# How side-chain changes in a nanobody alter its predicted binding to a DUF6881 protein

The target is a DUF6881 domain-containing protein from Undibacterium, and the binder is a nanobody.

Target sequence: MKSKFVDQKLVRNMRYFQVDWLQENDEYPITIFAEIDDEGWEIRKIEVFRDRHKGFAENFEDEGETMLGEKPWPEIEVIVSDDQFKARELSSAEFESEWLKRFENS

Starting nanobody sequence: QVQLQESGGGLVQAGSSLRLACAATGSYPRRADFGWYRQAPGKQRGMVAIIYIGGSTDYADSVKGRFTISRDNAKNTVYLQMNSLKPEDTATYYCHAEYGTLGTVLGFGDEYWGQGTQVTVSS

Every structure and every binding outcome described here was computed, not measured in a laboratory. Residues are numbered sequentially along each chain as shown, not by an antibody numbering scheme.

1. The first variant is G100→V, in the nanobody's CDR3 loop. In the starting design G100 has no lasting contact with the target, as expected of a residue without a side chain. According to the prediction, the G100→V variant binds the target better than the starting design, so V100 is carried forward. The new valine rests against the target's Y28, and the neighboring binder residue Y99 gains a hydrogen bond to the target's E47. There are costs too: T101 moves away from the target's W21 and P29, and D110 loses one of its hydrogen bonds, the one to the backbone of K71. A likely reason for the net gain is the added nonpolar surface facing Y28.

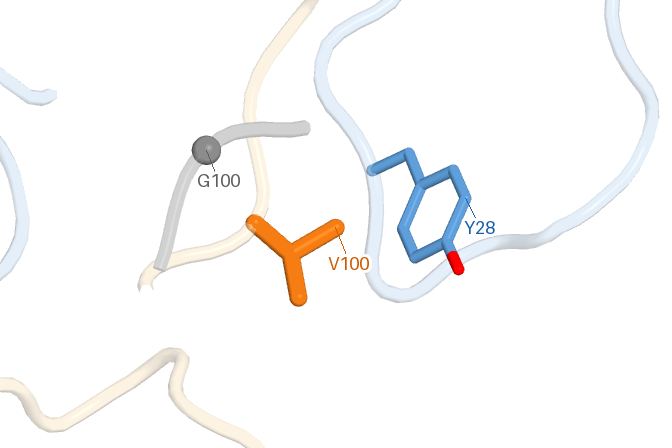
Close-up of G100→V, with the old side chain in gray, the new one in orange and the target's Y28 in blue. The close-ups each come from a single predicted structure, whose polar contacts are dashed; the text counts only contacts that most of the models share.

2. Next comes F108→R, near the end of CDR3. F108 lies against the target's W73 and P74, a nonpolar patch. With F108→R in place, the binder is predicted to bind the target worse, and F108 stays. R108 still touches P74 but loses W73. Elsewhere, the binder's Q1 and Y99 lose hydrogen bonds to the backbone of F60 and to E47, and L106 loses contact with D82. A charged side chain is probably a poor substitute for an aromatic ring on this patch.

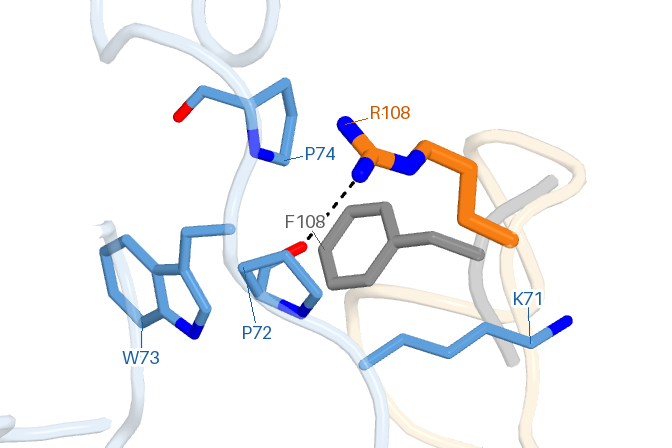
Close-up of F108→R beside the target's K71, P72, W73 and P74.

3. This variant returns to position 100 with V100→Y. In the running best, V100 touches only the target's Y28. Computed against the running best, V100→Y comes out negative for binding, so the valine is kept. The larger Y100 reaches both W21 and Y28 on the target, yet two hydrogen bonds disappear: from Q1 to the backbone of F60, and from Y99 to E47. The extra bulk may disturb the residues around it, which would explain how more contact at one position can accompany a weaker prediction overall.

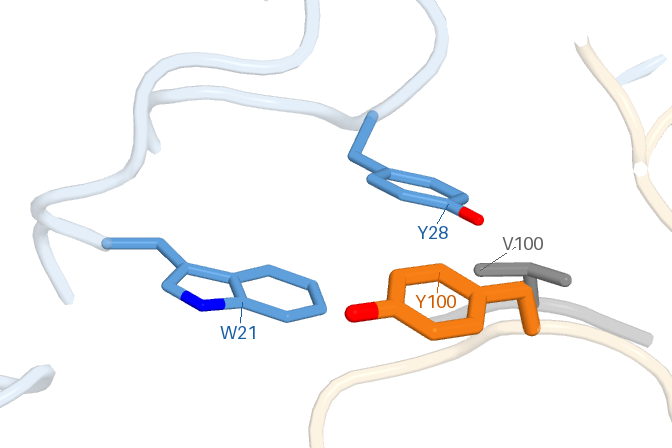
Close-up of V100→Y beside the target's W21 and Y28.

4. The replacement here is D110→E, in the last part of CDR3. D110 sits against the target's G69 and E70, and its side chain hydrogen-bonds to the backbone of E70. The D110→E variant, modelled in complex with the target, is seemingly a far weaker binder, and D110 remains. The model does not place E110 reliably, so its contacts cannot explain the result. Both residues carry a negative charge, which leaves the longer side chain of glutamate as the likelier problem.

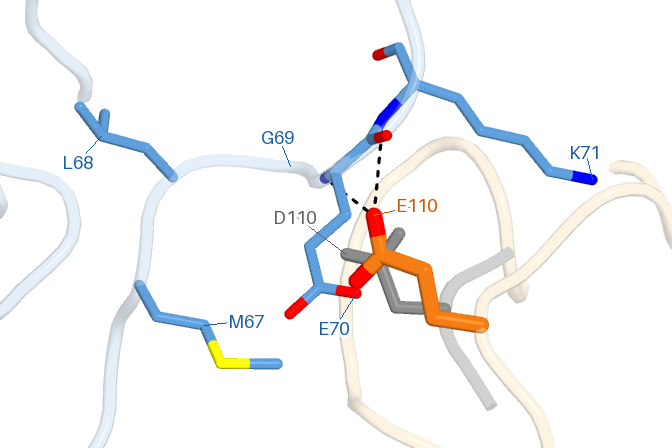
Close-up of D110→E beside the target's M67, L68, G69, E70 and K71.

5. L102→V trims a side chain in the middle of CDR3. L102 touches three nonpolar target residues: I32, W73 and F85. Swapping in L102→V is predicted to leave the binder a weaker binder of the target, so the leucine stays. V102 keeps W73 and F85 but no longer meets I32, and the binder's F108 loses its own contact with W73. D110 picks up a hydrogen bond to the backbone of K71, which does not appear to compensate. The smaller side chain probably fills this nonpolar site less well.

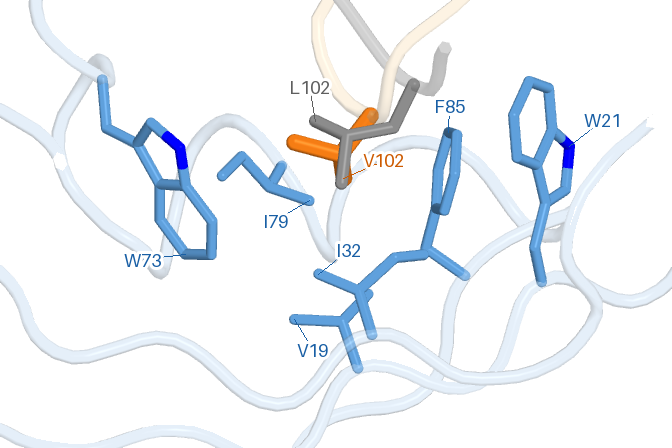
Close-up of L102→V beside the target's V19, W21, I32, W73, I79 and F85.

6. F108→L tests a nonpolar side chain without a ring at position 108. The phenylalanine it replaces touches the target's W73 and P74. The modelled interaction between the target and the F108→L variant suffers badly, and the running best is unchanged. L108 keeps its contact with P74 and loses the one with W73. Leucine is nonpolar too, so the missing aromatic ring is a reasonable suspect.

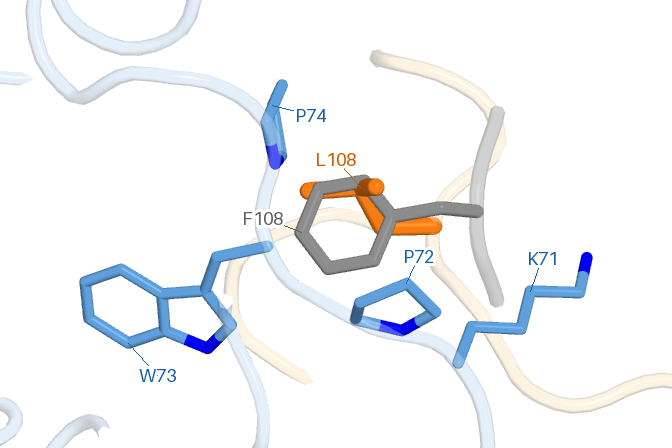
Close-up of F108→L beside the target's K71, P72, W73 and P74.

7. Two replacements arrive together: S27→P in CDR1 and D110→E in CDR3. S27 only grazes the target's F60, E61, D62 and E63, while D110 sits against G69 and E70 and hydrogen-bonds to the backbone of E70. According to the prediction, the S27→P/D110→E variant binds the target far worse than the running best, and neither change is kept. The contacts do not show why. P27 touches D62, E63 and M67, and E110 holds G69 and E70 while hydrogen-bonding to the backbone of both E70 and K71. L102 also gains I79, though Q1 loses its bond to the backbone of F60. D110→E was similarly poor by itself, but the share due to S27→P is unknown.

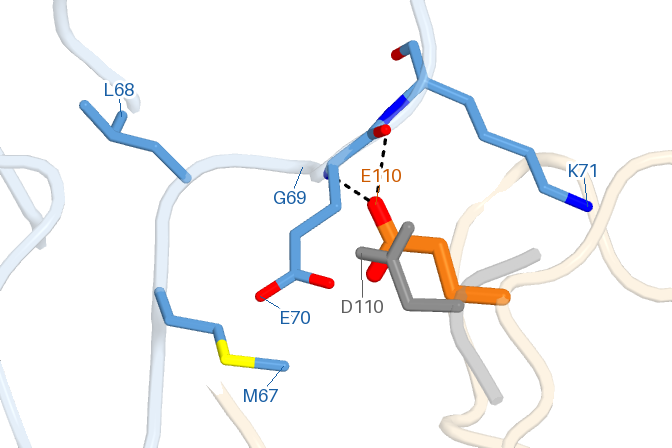
Close-up of D110→E, from the S27→P/D110→E variant, beside the target's M67, L68, G69, E70 and K71.

8. D110→Y puts a large, uncharged aromatic residue where the aspartate meets G69 and E70 of the target. With D110→Y in place, the binder is predicted to bind the target far worse, so D110 stays. Y110 is not short of partners: it touches G69 and E70, and hydrogen-bonds to E42 and to the backbone of G69. S27 also gains contact with E63, and Y99 a hydrogen bond to the backbone of E65. Since glutamate did poorly here as well, the site may simply have little room for anything larger than aspartate.

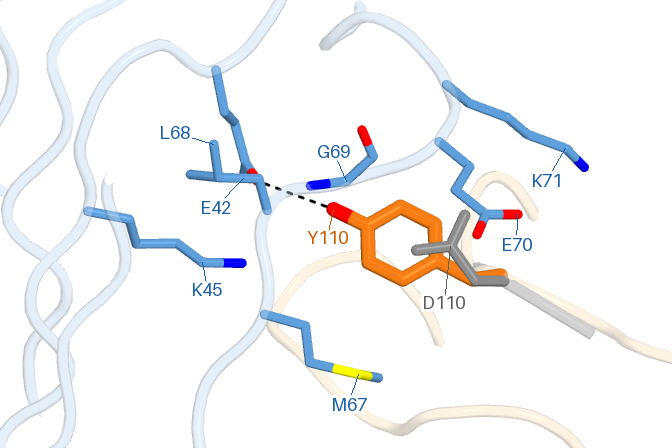
Close-up of D110→Y beside the target's E42, K45, M67, L68, G69, E70 and K71.

9. L102→V/L106→F changes two CDR3 leucines. L102 touches the target's I32, W73 and F85, and L106 touches I79, D82 and F85. Computed against the running best, the L102→V/L106→F variant is negative for binding, and both leucines are retained. V102 is left with F85 alone, whereas F106 keeps all the old contacts of L106 and adds V78. F108 again loses W73. The reduced contact at 102 may weigh most, since L102→V was also worse when made alone, but the effect of L106→F is not isolated.

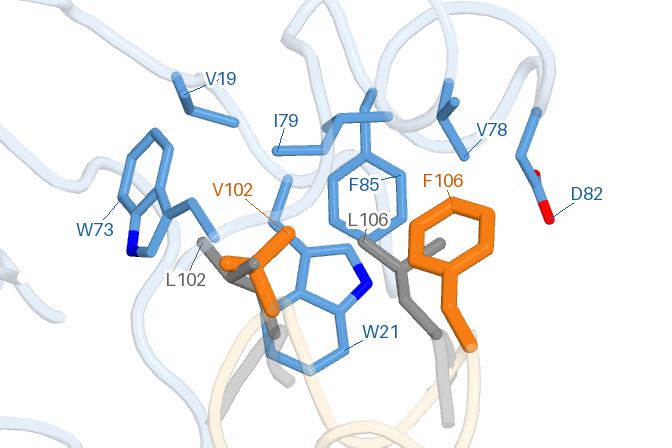
Close-up of L102→V/L106→F beside the target's V19, W21, W73, V78, I79, D82 and F85.

10. F108→Y keeps the aromatic ring at position 108 and adds a hydroxyl group. The original phenylalanine touches W73 and P74 of the target. The F108→Y variant, modelled in complex with the target, is seemingly a weaker binder, so F108 is kept. Y108 touches the same two residues, and D110 even gains a hydrogen bond to the backbone of K71. The contacts therefore do not account for the loss, though the added polar group may be unwelcome on a nonpolar patch.

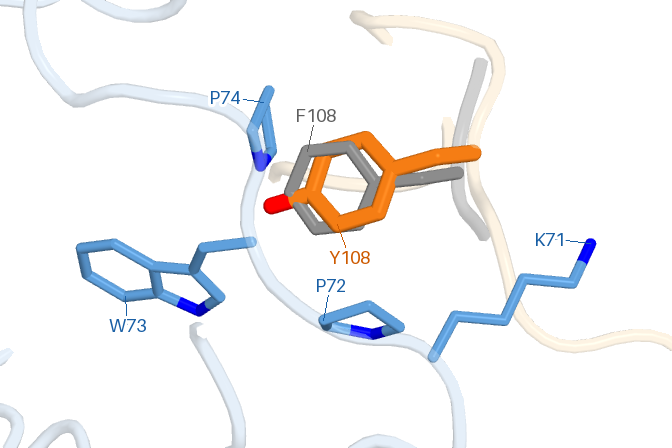
Close-up of F108→Y beside the target's K71, P72, W73 and P74.

11. R31→Y moves to CDR1. R31 forms a salt bridge with the target's E47 and lies against F49 and E65. Swapping in R31→Y is predicted to leave the binder a far weaker binder of the target, and the arginine stays. The model gives no dependable position for Y31, so its new contacts are unknown. The likely cost is the positive charge, which tyrosine cannot supply to the acidic E47 and E65.

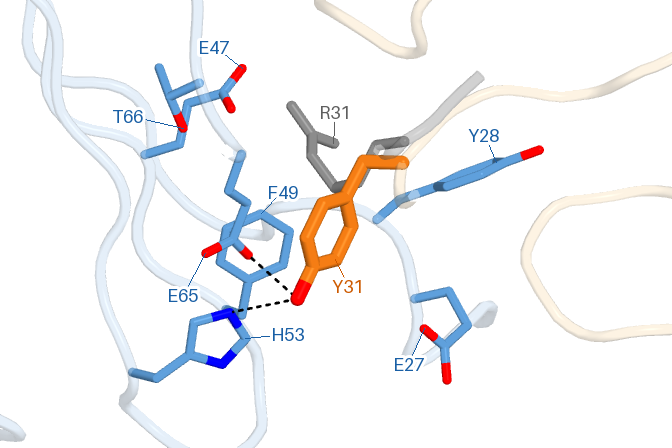
Close-up of R31→Y beside the target's E27, Y28, E47, F49, H53, E65 and T66.

12. G26→K/L102→D pairs a CDR1 change with one in CDR3. G26 makes only slight contact with the target's E63, while L102 sits among I32, W73 and F85. The modelled interaction between the target and the G26→K/L102→D variant suffers badly, and neither replacement is carried forward. Neither new side chain is placed with confidence. A charged aspartate among nonpolar residues is a plausible cause, but the two changes were not tested separately.

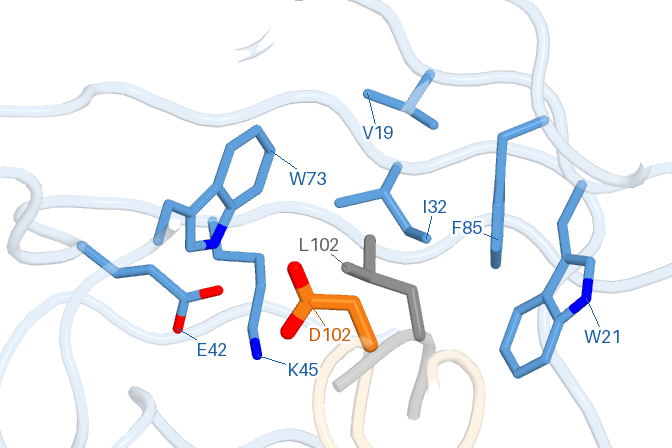
Close-up of L102→D, from the G26→K/L102→D variant, beside the target's V19, W21, I32, E42, K45, W73 and F85.

13. I53→V makes a small trim in CDR2, where I53 touches the target's E27 and Y28. According to the prediction, the I53→V variant binds the target about as well as the running best, which therefore stays as it was. V53 touches the same two residues, and the one recorded loss is the hydrogen bond from Q1 to the backbone of F60. Valine and isoleucine are both nonpolar and close in size, which fits the small effect.

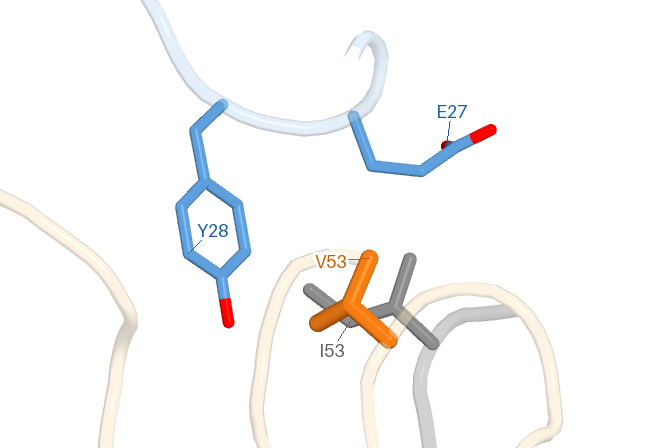
Close-up of I53→V beside the target's E27 and Y28.

14. S27→E/L106→Q places a charged residue in CDR1 and a polar one in CDR3. S27 lightly touches F60, E61, D62 and E63 of the target, and L106 touches I79, D82 and F85. With S27→E/L106→Q in place, the binder is predicted to bind the target worse, and the running best stands. The binder also settles in a different pose, in which E27 has no lasting contact and Q106 only brushes Q84. Losing the nonpolar leucine may contribute, but the pair cannot be untangled.

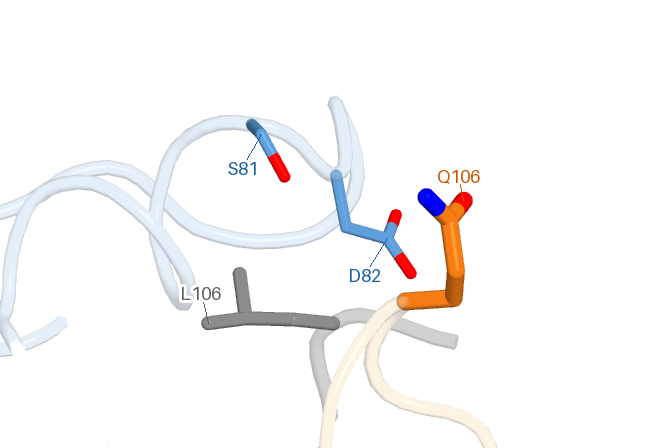
Close-up of L106→Q, from the S27→E/L106→Q variant, beside the target's S81 and D82.

15. G109→F adds a large side chain next to D110. G109 contributes through its own backbone, which hydrogen-bonds to the target's K71. Computed against the running best, G109→F is strongly negative for binding, so the glycine remains. F109 keeps that backbone bond, and L102 gains contact with I79, but Y99 and T101 both lose hydrogen bonds to E47. The bulky ring probably disturbs the surrounding loop, since it finds no target surface of its own.

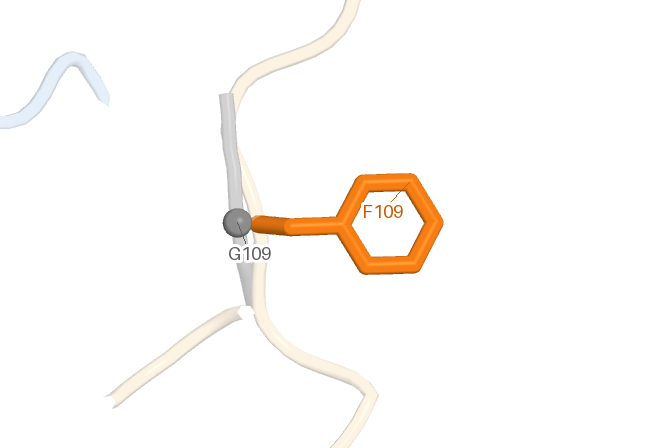
Close-up of G109→F, with no target residue close enough to be drawn.

16. Y99→N/F108→L changes two CDR3 contact residues. Y99 touches the target's M67 and hydrogen-bonds to its backbone and to E47, while F108 touches W73 and P74. The Y99→N/F108→L variant, modelled in complex with the target, is seemingly a far weaker binder, and both original residues stay. Neither N99 nor L108 has a trustworthy position. F108→L was about as damaging alone, so this result says little about Y99→N.

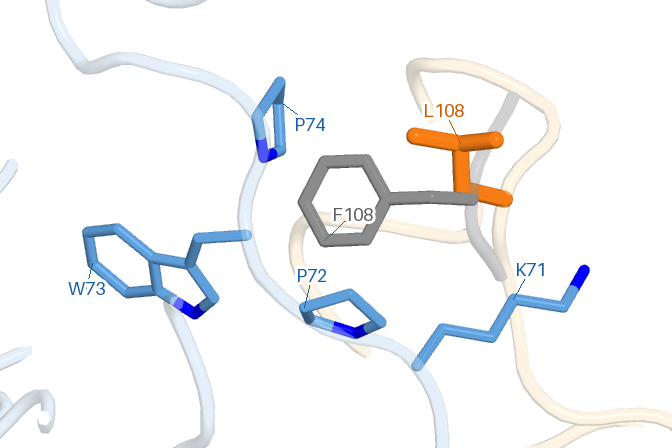
Close-up of F108→L, from the Y99→N/F108→L variant, beside the target's K71, P72, W73 and P74.

17. T101→S/V105→P alters two more CDR3 positions. T101 hydrogen-bonds to the target's E47, and V105 touches W21 and F85. Swapping in T101→S/V105→P is predicted to leave the binder a stronger binder of the target, so S101 and P105 join V100 in the running best. S101 makes only light contact with W21 and E47, while P105 keeps W21 and F85 and adds Q84. In CDR1, R30 now touches E65, and the side chain of R31 hydrogen-bonds to the backbone of E27. The broader contact at 105 may help, but the two replacements were never separated.

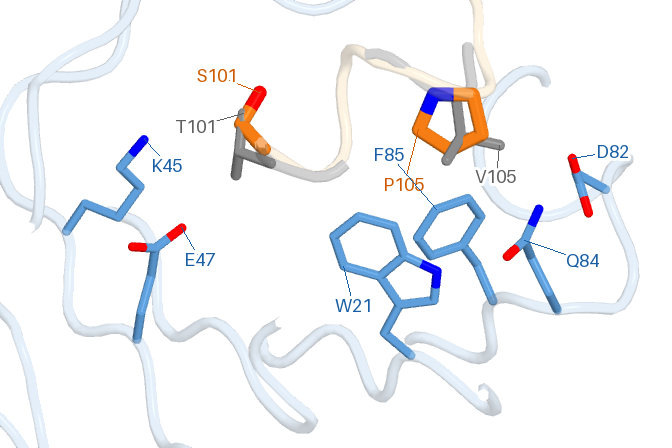
Close-up of T101→S/V105→P beside the target's W21, K45, E47, D82, Q84 and F85.

18. A32→F enlarges a CDR1 residue that has no lasting contact with the target. The modelled interaction between the target and the A32→F variant is essentially unaffected, and A32 is kept. F32 makes no lasting contact either. Around it, Y112 gains M67, R30 loses E65, and D110 comes near the similarly charged E70. The small effect is what one might expect of a side chain that does not meet the target.

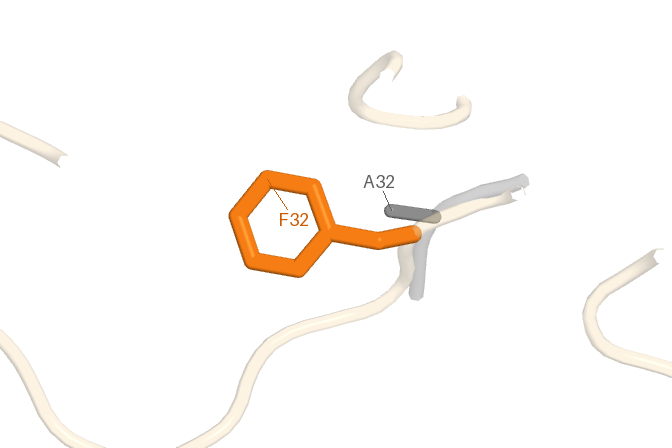
Close-up of A32→F, with no target residue close enough to be drawn.

19. Y28→S/L102→I combines a CDR1 change with another test of position 102. The binder's own Y28 has no lasting contact with the target, while L102 now touches V19, W21, I32, W73 and F85. According to the prediction, the Y28→S/L102→I variant binds the target worse than the running best, and neither change is kept. S28 lightly touches G64, and I102 holds every contact of the leucine except V19. S27 gains M67, while R30 loses E65. The different shape of isoleucine may fit less well, but Y28→S could also contribute.

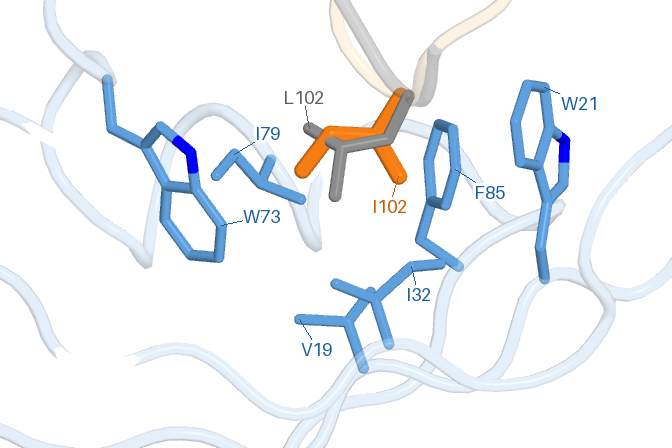
Close-up of L102→I, from the Y28→S/L102→I variant, beside the target's V19, W21, I32, W73, I79 and F85.

The overall best design carries G100→V, T101→S and V105→P, and is predicted to bind far better than the starting nanobody. Confidence in its modelled interface is moderate.

Final nanobody sequence: QVQLQESGGGLVQAGSSLRLACAATGSYPRRADFGWYRQAPGKQRGMVAIIYIGGSTDYADSVKGRFTISRDNAKNTVYLQMNSLKPEDTATYYCHAEYVSLGTPLGFGDEYWGQGTQVTVSS

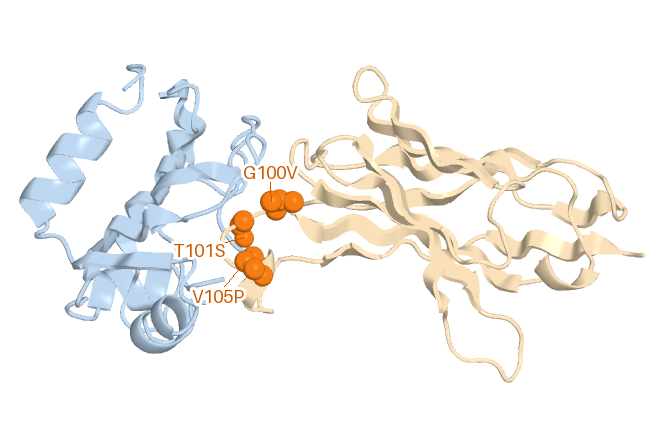
The whole final complex, with the target in pale blue, the binder in pale orange and the side chains that differ from the start as orange spheres.

**What this target wants from a binder**

The predictions favor a CDR3 that presents nonpolar side chains to the target's own nonpolar surface. Position 102 is best as leucine, sitting among V19, W21, I32, W73 and F85: valine alone is worse, and isoleucine and aspartate both appear in weaker pairs. Position 108 favors phenylalanine against W73 and P74, with arginine, tyrosine and leucine all predicted to be worse. At position 100, a mid-sized valine beats both glycine and tyrosine. Leucine at 106 is a sensible default, although its replacements were tested only in pairs. Proline at 105 belongs to a favorable pair, so its own contribution remains open.

Polar and charged residues matter at the edges. The predictions favor arginine at 31, near E47 and E65, and aspartate at 110, where both larger replacements fare far worse. Glycine at 109 should stay small. Position 53 accepts isoleucine or valine, and position 32 tolerates a larger residue without clear benefit.

What to avoid, then, is charge at the nonpolar contacts, extra bulk at 109 and 110, and the loss of positive charge at 31. It is also unwise to judge a change by its number of contacts, because several variants kept or gained contacts and were still predicted to bind worse.